Reworking a small binder for an RNA 2',3'-cyclic phosphodiesterase

Our target today is the RNA 2',3'-cyclic phosphodiesterase from the bacterium Psychrilyobacter, and this is the chain we work with: MESENKKDLYFIGILPPENLLAEIKKFKKACMKKFNSKRALRLPAHITLVSPFHSEEEKIISLKSALKETLKKDIAVVLNGFSYFGKRVIYIAVEENKELLRLKKNVDDEISKEHKIKSKEADFIPHITIASKDLTEENFTLAWEYFKDIEYKKKFKAEKIIIFKLKDSGWEKFISL
The binder is a 70-residue miniprotein, and it starts out as: NLDEEQSARARREPEEMLDFFEENGYAMSEEALREYFEEIMSFLFSNLDPELAKKYEPEIREVLERLLAR

Predicted starting complex, target first:
Amino acid sequence: MESENKKDLYFIGILPPENLLAEIKKFKKACMKKFNSKRALRLPAHITLVSPFHSEEEKIISLKSALKETLKKDIAVVLNGFSYFGKRVIYIAVEENKELLRLKKNVDDEISKEHKIKSKEADFIPHITIASKDLTEENFTLAWEYFKDIEYKKKFKAEKIIIFKLKDSGWEKFISL
Amino acid sequence: NLDEEQSARARREPEEMLDFFEENGYAMSEEALREYFEEIMSFLFSNLDPELAKKYEPEIREVLERLLAR
């Protein structure tokens, strides 16, 4: 009974620019139409920096200045081809990037100061998921045959960190830094 | 209907945590996977109705087992 503190679910990520969002949505739609995997369409294309965690809204708002400081300069991000994890997740690969790794580490550090969120020792493999949980193993095999040889190499500047909040309607952008 | 809306809302969070656990878990070390799994479990049993938490625990544990077997 303790508190009237309401906690909601948030995650933190980076979004490609609008033109790339549209292109990647096409890949997600192909997964829906050809491989019966539509779950990834619930979100725009993104690179996850911090997996979902619970927080009071007030604490998220109080993190704005510190999180803005973690991205002092634009980061040149390179998307290069498709890859997979296990037999369930197909994603657009992100080329190795020391500045992006440093950003991830700095964001984790700021979040852990205010919340008991950690993964400081976890490997960071940035990626943009296009099919995941609702992709069956059989359809994964078909989808990977479809994507594995498609060339897709794009560059963009990561200029903002986005904090998403889970609402009744789904994930919504809450703060754009 | 109030019950339906509240029930749908209650399922939304564990479903999203399940999605992200699998999507991001392949990129985690074994130690990080186990730590994040324990955080998810702590949330489920501290914040959800016990019956709902018991429903999701085996699903999330199955994901953990798949990730550890990679």
Every structure and every verdict you'll hear is computed, a judgment of how good the interface looks, with no laboratory measurement behind it.

Quick pass on R9E + E15A + Y26W: predicted to hurt binding. Residues 9 and 15 sit on the binder's first helix, and 26 in the loop after it. Arg9 makes a salt bridge with the target's Asp168; Glu9 puts a negative charge beside that same aspartate. Glu15 loses its salt bridge to the target's Lys133 when it becomes alanine. Trp26 still covers the target's Phe85 and Gly86, but not Val89. The charge changes probably hurt, though the three replacements can't be separated. The starting design remains the running best.

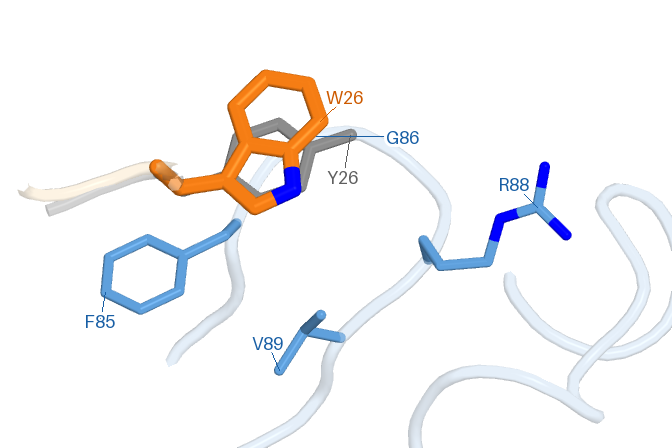
Y26W beside the target's Phe85, Gly86, Arg88 and Val89, with the old side chain in gray, the new one in orange and the target in blue. Each close-up shows one of several predicted models, with close polar atoms joined by dashes; the discussion ignores those that don't recur across predictions.

Entry for R12K + E16Q + D19E + F43Y; relative to the running best, predicted binding deteriorates sharply. On the first helix, Glu16 has salt bridges to the target's Arg39 and Arg42. Gln16 loses both, while keeping Trp171 and Leu166 company. Glu19 holds a salt bridge only to Arg39, where Asp19 also reached Arg42 and Lys133. Lys12 swaps Arg12's salt bridge with Asp168 for a hydrogen bond to that residue's backbone. On the second helix, Tyr43 stays against the target's His54 and adds a hydrogen bond. My inference is that the lost charge pairs outweigh that gain. None of this is kept.

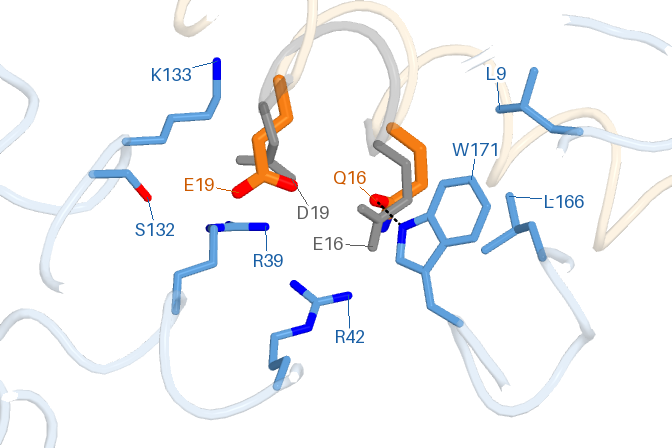
E16Q and D19E near the target's Arg39, Arg42, Lys133, Leu166 and Trp171.

The binder with R9L + E16D + F20H is predicted to underperform the running best by a wide margin. Phe20, on the first helix, lies against the target's Phe11, Leu43, Thr48, Pro52 and Trp171. His20 gives up Leu43 and Thr48. Asp16 keeps both arginine salt bridges and the hydrogen bond to Trp171, but no longer rests against Arg42. Leu9 finds Leu166 and Lys167 in place of Arg9's salt bridge, and the unchanged Arg12 loses its own bridge to Asp168. A more polar ring probably suits this greasy patch less well, but it shares the blame with the other two. The running best stands.

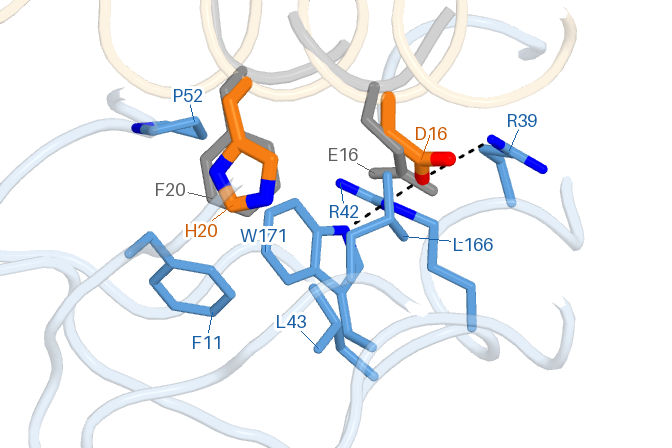
F20H and E16D near the target's Phe11, Arg39, Arg42, Leu43, Pro52 and Trp171.

Status of Q6F + Y26D + A32E + E59Y: predicted affinity is much diminished versus the running best. Phe6 and Tyr59 meet nothing steady on the target, just like the residues they replace. In the loop, Asp26 keeps only Phe85 out of Tyr26's three neighbors. Glu32, on the second helix, gains a contact with the target's Ser119. Nearby, Asn24 and Tyr36 each lose a hydrogen bond to the target. A small charged side chain is likely a poor stand-in for an aromatic one beside Phe85. The mutant is set aside.

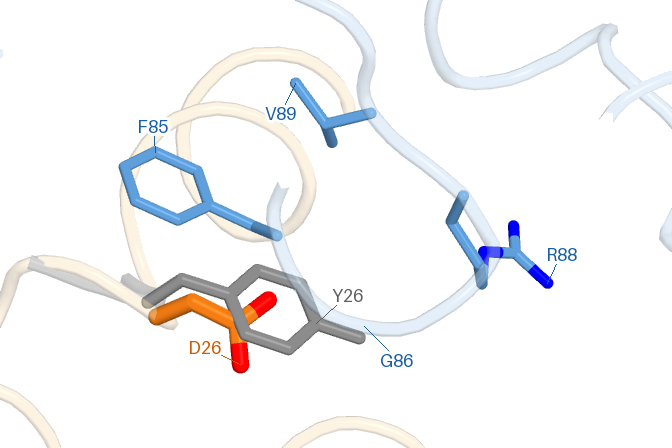
Y26D beside the target's Phe85, Gly86, Arg88 and Val89.

With E16V + E31A + E39S, this binder is predicted to grip the target far worse. Val16 nestles against the target's Leu9, Leu166 and Trp171, but the salt bridges to Arg39 and Arg42 go, and so does the hydrogen bond to Trp171. Asp19 also loses its packing against both arginines. On the second helix, residue 31 faces no target residue either way, and Ser39 drops a glancing contact that Glu39 had with Lys116. An uncharged side chain can't pair with two arginines, which is the likeliest trouble here. The running best is unchanged.

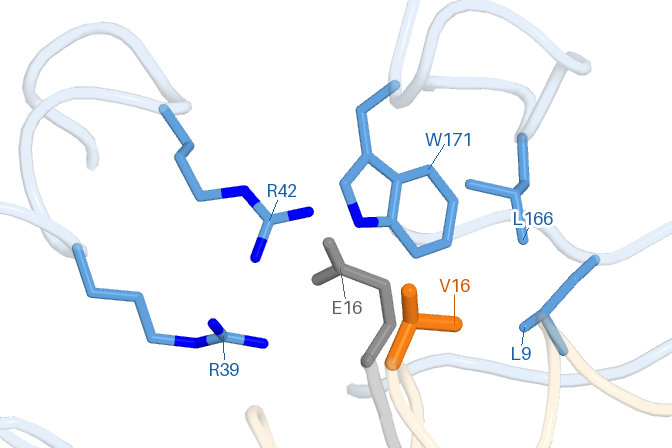
E16V near the target's Leu9, Arg39, Arg42, Leu166 and Trp171.

Quick pass on E16D + E31D + Y36R + E39D: this mutant, too, gets a verdict, and it is predicted to hurt binding. Asp16 keeps the two salt bridges and the hydrogen bond to Trp171, yet loses its packing against Arg42 and Leu166. On the second helix, Arg36 still hydrogen-bonds to the backbone of the target's Pro52, as Tyr36 does, but leaves Ser51. Asp31 and Asp39 change essentially nothing. The shorter acid at 16 may simply cover less of the surface, with the loss of Tyr36 as a rival explanation. Nothing is carried forward.

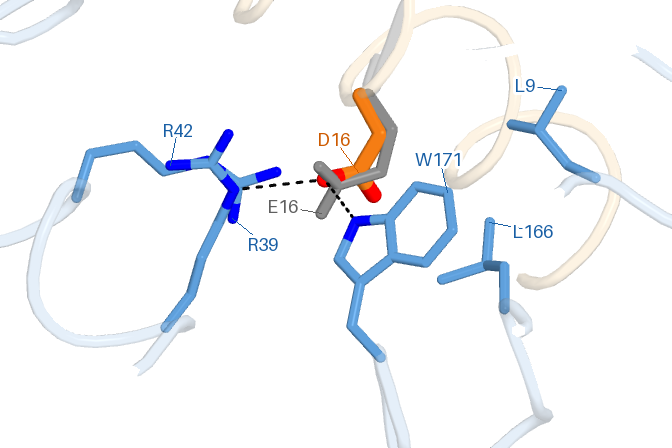
E16D near the target's Leu9, Arg39, Arg42, Leu166 and Trp171.

Entry for E31A + E39M + D49P; relative to the running best, predicted binding improves. Residue 31 on the second helix and residue 49 in a loop touch nothing on the target before or after. Glu39 only grazes Lys116, whereas Met39 settles against the target's Phe53 and Ile117. A greasy side chain suits those two neighbors, so it's a reasonable candidate for the gain, though the three replacements arrive together. All three are carried forward, and this mutant becomes the running best.

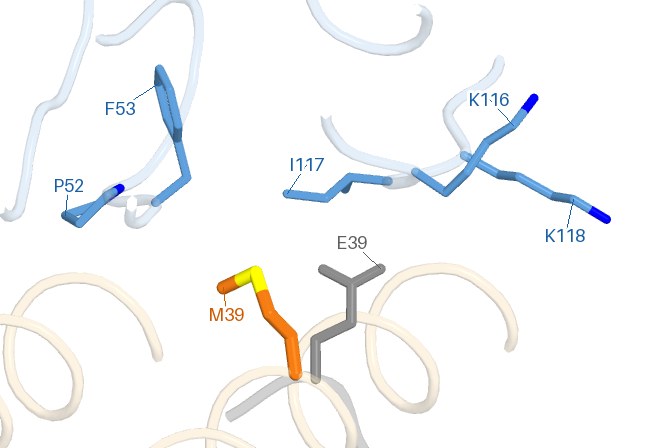
E39M near the target's Pro52, Phe53, Lys116, Ile117 and Lys118.

The binder with F20G + S29N + E35I is predicted to underperform the running best. Gly20 has no side chain, and nearly all of Phe20's contacts vanish, leaving a faint brush with Pro52. In the loop, Ser29 hydrogen-bonds to the target's Asp123 through both backbone and side chain; Asn29 merely leans on it. Ile35, on the second helix, makes a firmer contact with the target's Lys118 than Glu35 did. The emptied aromatic spot is the likeliest cause. The running best keeps Phe20, Ser29 and Glu35.

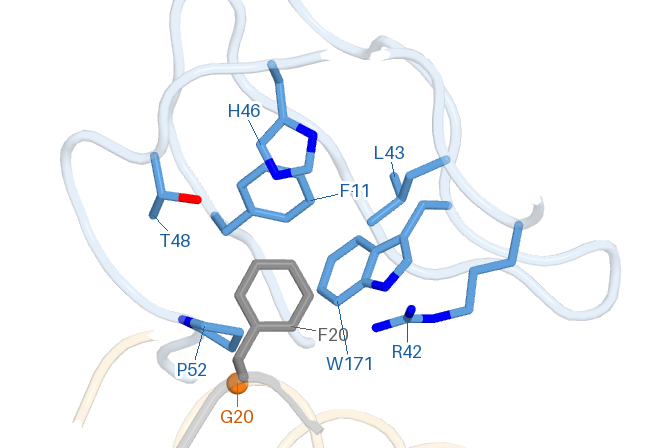
F20G near the target's Phe11, Leu43, Thr48, Pro52 and Trp171.

Status of E13T + L18E + E22D: predicted affinity is much diminished versus the running best. All three sit on the first helix. Thr13 stays against the target's Leu9 but loses Glu13's hydrogen bond to His54. Glu18 gains a salt bridge with Lys133, which Leu18 hardly met, while Glu15 loses its own bridge to that lysine. Asp22 preserves the salt bridge to the target's Arg88. So one charge pair is traded for another, and the contacts don't fully explain so large a drop. The mutant is dropped.

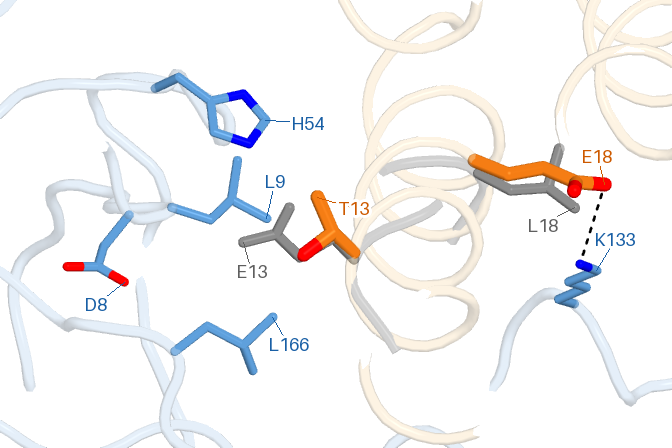
E13T and L18E near the target's Leu9, His54 and Lys133.

With E15D + E22R + S29T + Y36M, this binder is predicted to grip the target worse. Glu22's salt bridge with the target's Arg88 is gone, and Arg22 sits near both Arg88 and Lys133, positive against positive. Asp15 falls short of Glu15's salt bridge to Lys133. Thr29 loses the hydrogen bonds to Asp123 and touches Ala122 instead, and Met36 loses everything Tyr36 had at Ser51 and Pro52. Repulsion at 22 is a plausible contributor, one among several. The running best stays put.

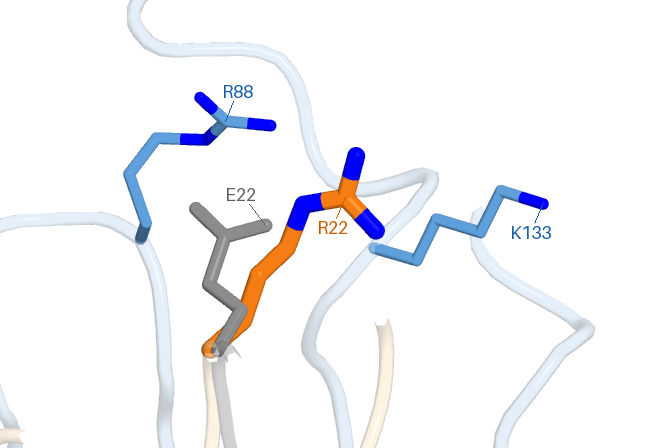
E22R beside the target's Arg88 and Lys133.

Quick pass on M17L + M28Y + A32D: predicted to hurt binding. Met17, on the first helix, touches the target's Leu9 and His54; Leu17 keeps only Leu9. Tyr28, in the loop, gains a hydrogen bond to Ser51, and Asp32 shifts from a faint contact with Asp123 to an equally faint one with Lys120. Elsewhere, Tyr26 loses Val89. These are small shifts in both directions, and they don't single out a cause. The running best carries on as before.

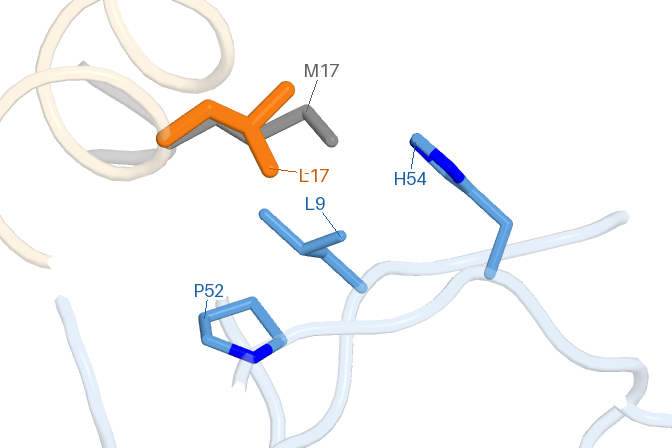
M17L near the target's Leu9, Pro52 and His54.

Entry for L18I + M39Q + I60V; relative to the running best, predicted binding persists about unchanged. Gln39 gives up Met39's contacts with Phe53 and Ile117 for a light touch on Lys118. Ile18 hardly meets Lys133, just like Leu18, and residue 60, on the third helix, is away from the target in both versions. Glu15 also loses its bridge to Lys133. The lost contacts would suggest a penalty, and none is predicted, so Met39 may matter less than it looks. With no gain, the running best keeps Met39.

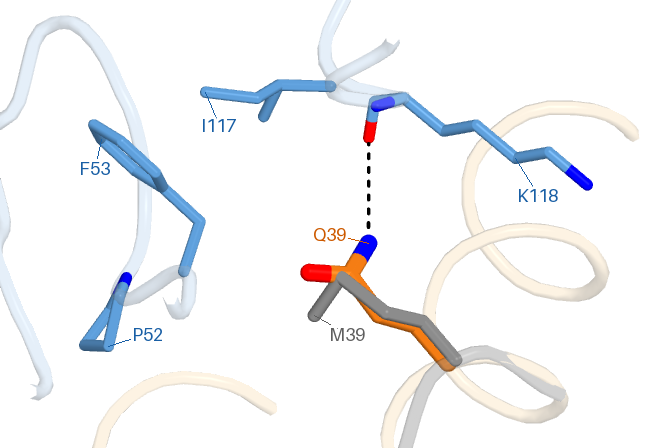
M39Q near the target's Pro52, Phe53, Ile117 and Lys118.

The binder with E16I + L18Y + Y26I + F43Y is predicted to underperform the running best by a wide margin. Ile16 keeps Leu166 and Trp171 but loses both arginine salt bridges and the hydrogen bond. Ile26 loses all three of Tyr26's neighbors, and Tyr18 finds no steady partner. Tyr43 still rests on His54. As with valine, a greasy residue at 16 leaves the arginines unpaired, a likely cost, and the empty contact at 26 may add to it. Nothing is kept.

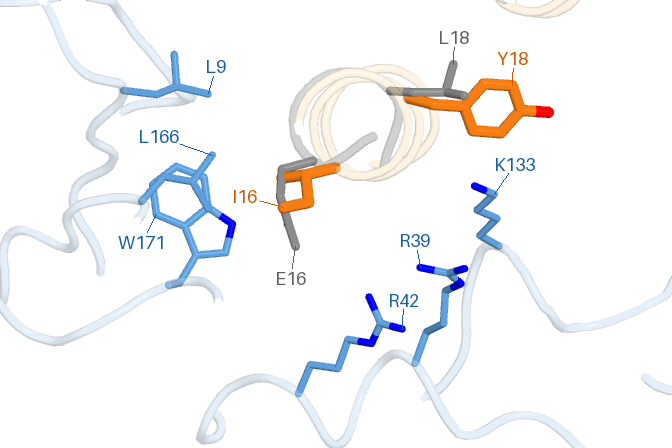
E16I and L18Y near the target's Arg39, Arg42, Lys133, Leu166 and Trp171.

Status of R12M + E23D + R66K: predicted affinity is about retained from the running best. Met12 loses Arg12's salt bridge to Asp168 but still packs against that residue and Leu166. Asp23 keeps the backbone hydrogen bond to the target's His127 and adds side-chain ones to His127 and Thr129, while giving up Ser132. Lys66, on the third helix, sits near Arg88 with the same positive charge as before. Perhaps the gains and losses balance. The running best stays as it was.

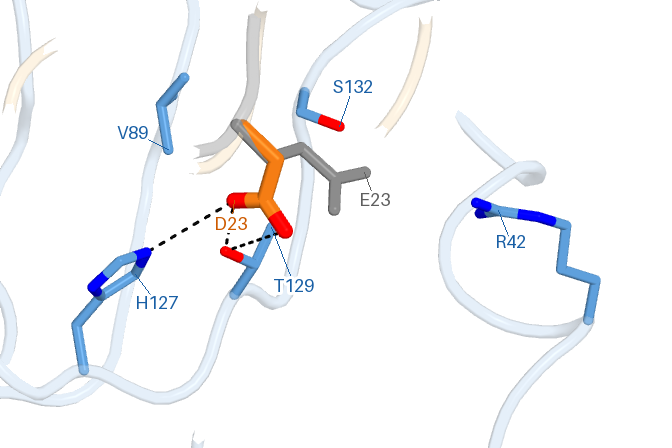
E23D near the target's Arg42, Val89, His127, Thr129 and Ser132.

With E16V + A32L + F43W, this binder is predicted to grip the target far worse. Val16 again keeps Leu166 and Trp171 and loses the arginine salt bridges, and this time Asp19 loses its bridge to Arg42 as well. Leu32 gains contact with Ser119 and Asp123, and Trp43 adds a hydrogen bond to His54 while still packing there. Those gains evidently don't rescue the mutant, and missing charge at 16 is the likeliest reason. The running best is retained.

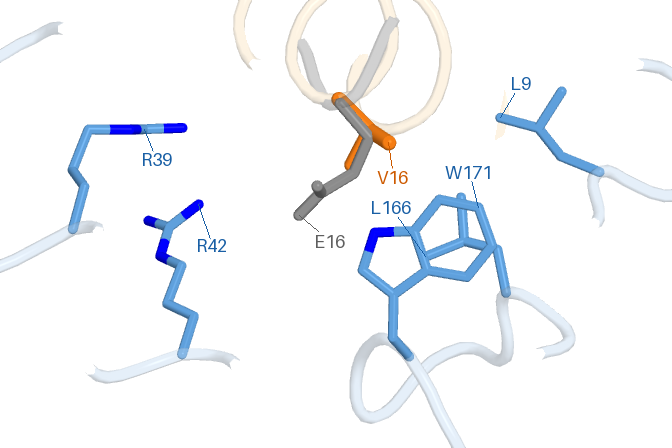
E16V near the target's Leu9, Arg39, Arg42, Leu166 and Trp171.

Quick pass on P14A + A32E + F45R + R66E: predicted to help binding. Ala14 and Arg45 are clear of the target, as were the residues before them. Glu32 comes near the target's Asp108, negative by negative, which is no obvious advantage. Glu66 makes no contact, but it removes the positive charge that Arg66 held near Arg88, and that may help. Phe20 also gains Ser51 and Tyr36 gains Pro52, while Glu15 loses Lys133. The contacts don't settle where the improvement comes from. All four replacements are carried forward, giving a new running best.

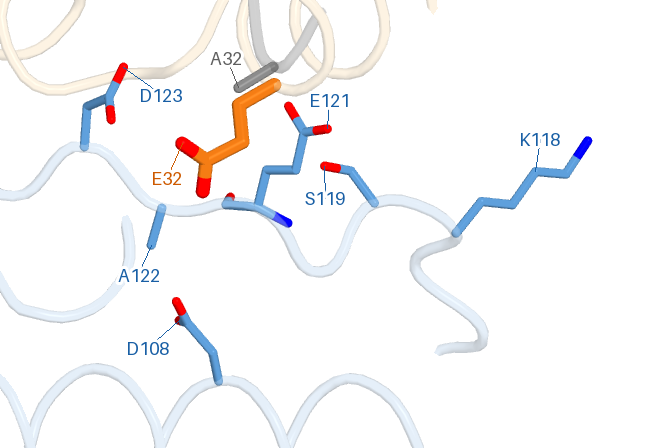
A32E near the target's Asp108, Lys118, Ser119, Glu121, Ala122 and Asp123.

That mutant is the best of the whole series, predicted to be far better than the starting design. It combines E31A + E39M + D49P with P14A + A32E + F45R + R66E, and its sequence is: NLDEEQSARARREAEEMLDFFEENGYAMSEAELREYFEMIMSFLRSNLPPELAKKYEPEIREVLEELLAR

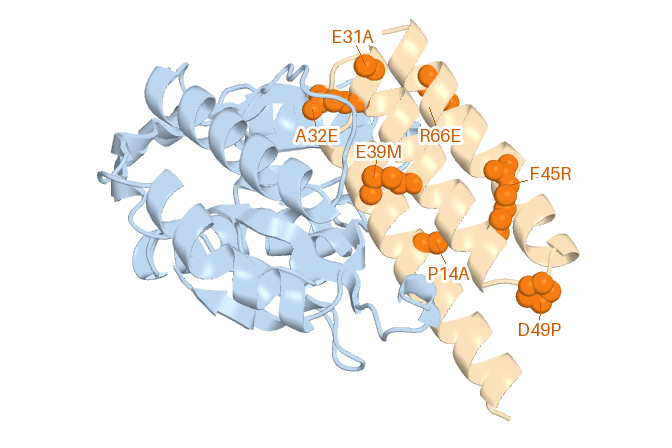
The whole final complex, with the target in pale blue, the binder in pale orange and the side chains that differ from the start as orange spheres.

So what does this target want from a binder? The predictions favor a first helix that carries most of the interface. At 16 they favor glutamate, which pairs with Arg39 and Arg42 and also meets Leu166 and Trp171. Valine, isoleucine and glutamine there all came with large predicted losses, and aspartate did no better than a losing mutant, though always in company. At 20 they favor phenylalanine for the greasy patch around Phe11, Pro52 and Trp171; histidine and glycine both sat in losing mutants.

Acids also look suited to 19, 22 and 23, near the target's basic residues and His127, and aspartate seems tolerable at 23. Near Asp168, a positive charge at 9 or 12 makes sense, but methionine at 12 cost nothing visible. In the loop, Tyr26 and Ser29 are worth keeping, since every change there came with a loss, never on its own. On the second helix, Tyr36 looks useful, an aromatic at 43 keeps His54 covered, and 39 accepts methionine or glutamine.

What to avoid, on these predictions, is a greasy residue at 16, a negative charge at 9 beside Asp168, and a positive one at 22 beside Arg88. Position 32 stays open: glutamate appeared there in both a losing and a winning mutant. Since the replacements were tried in groups, treat all of this as leads to test one at a time.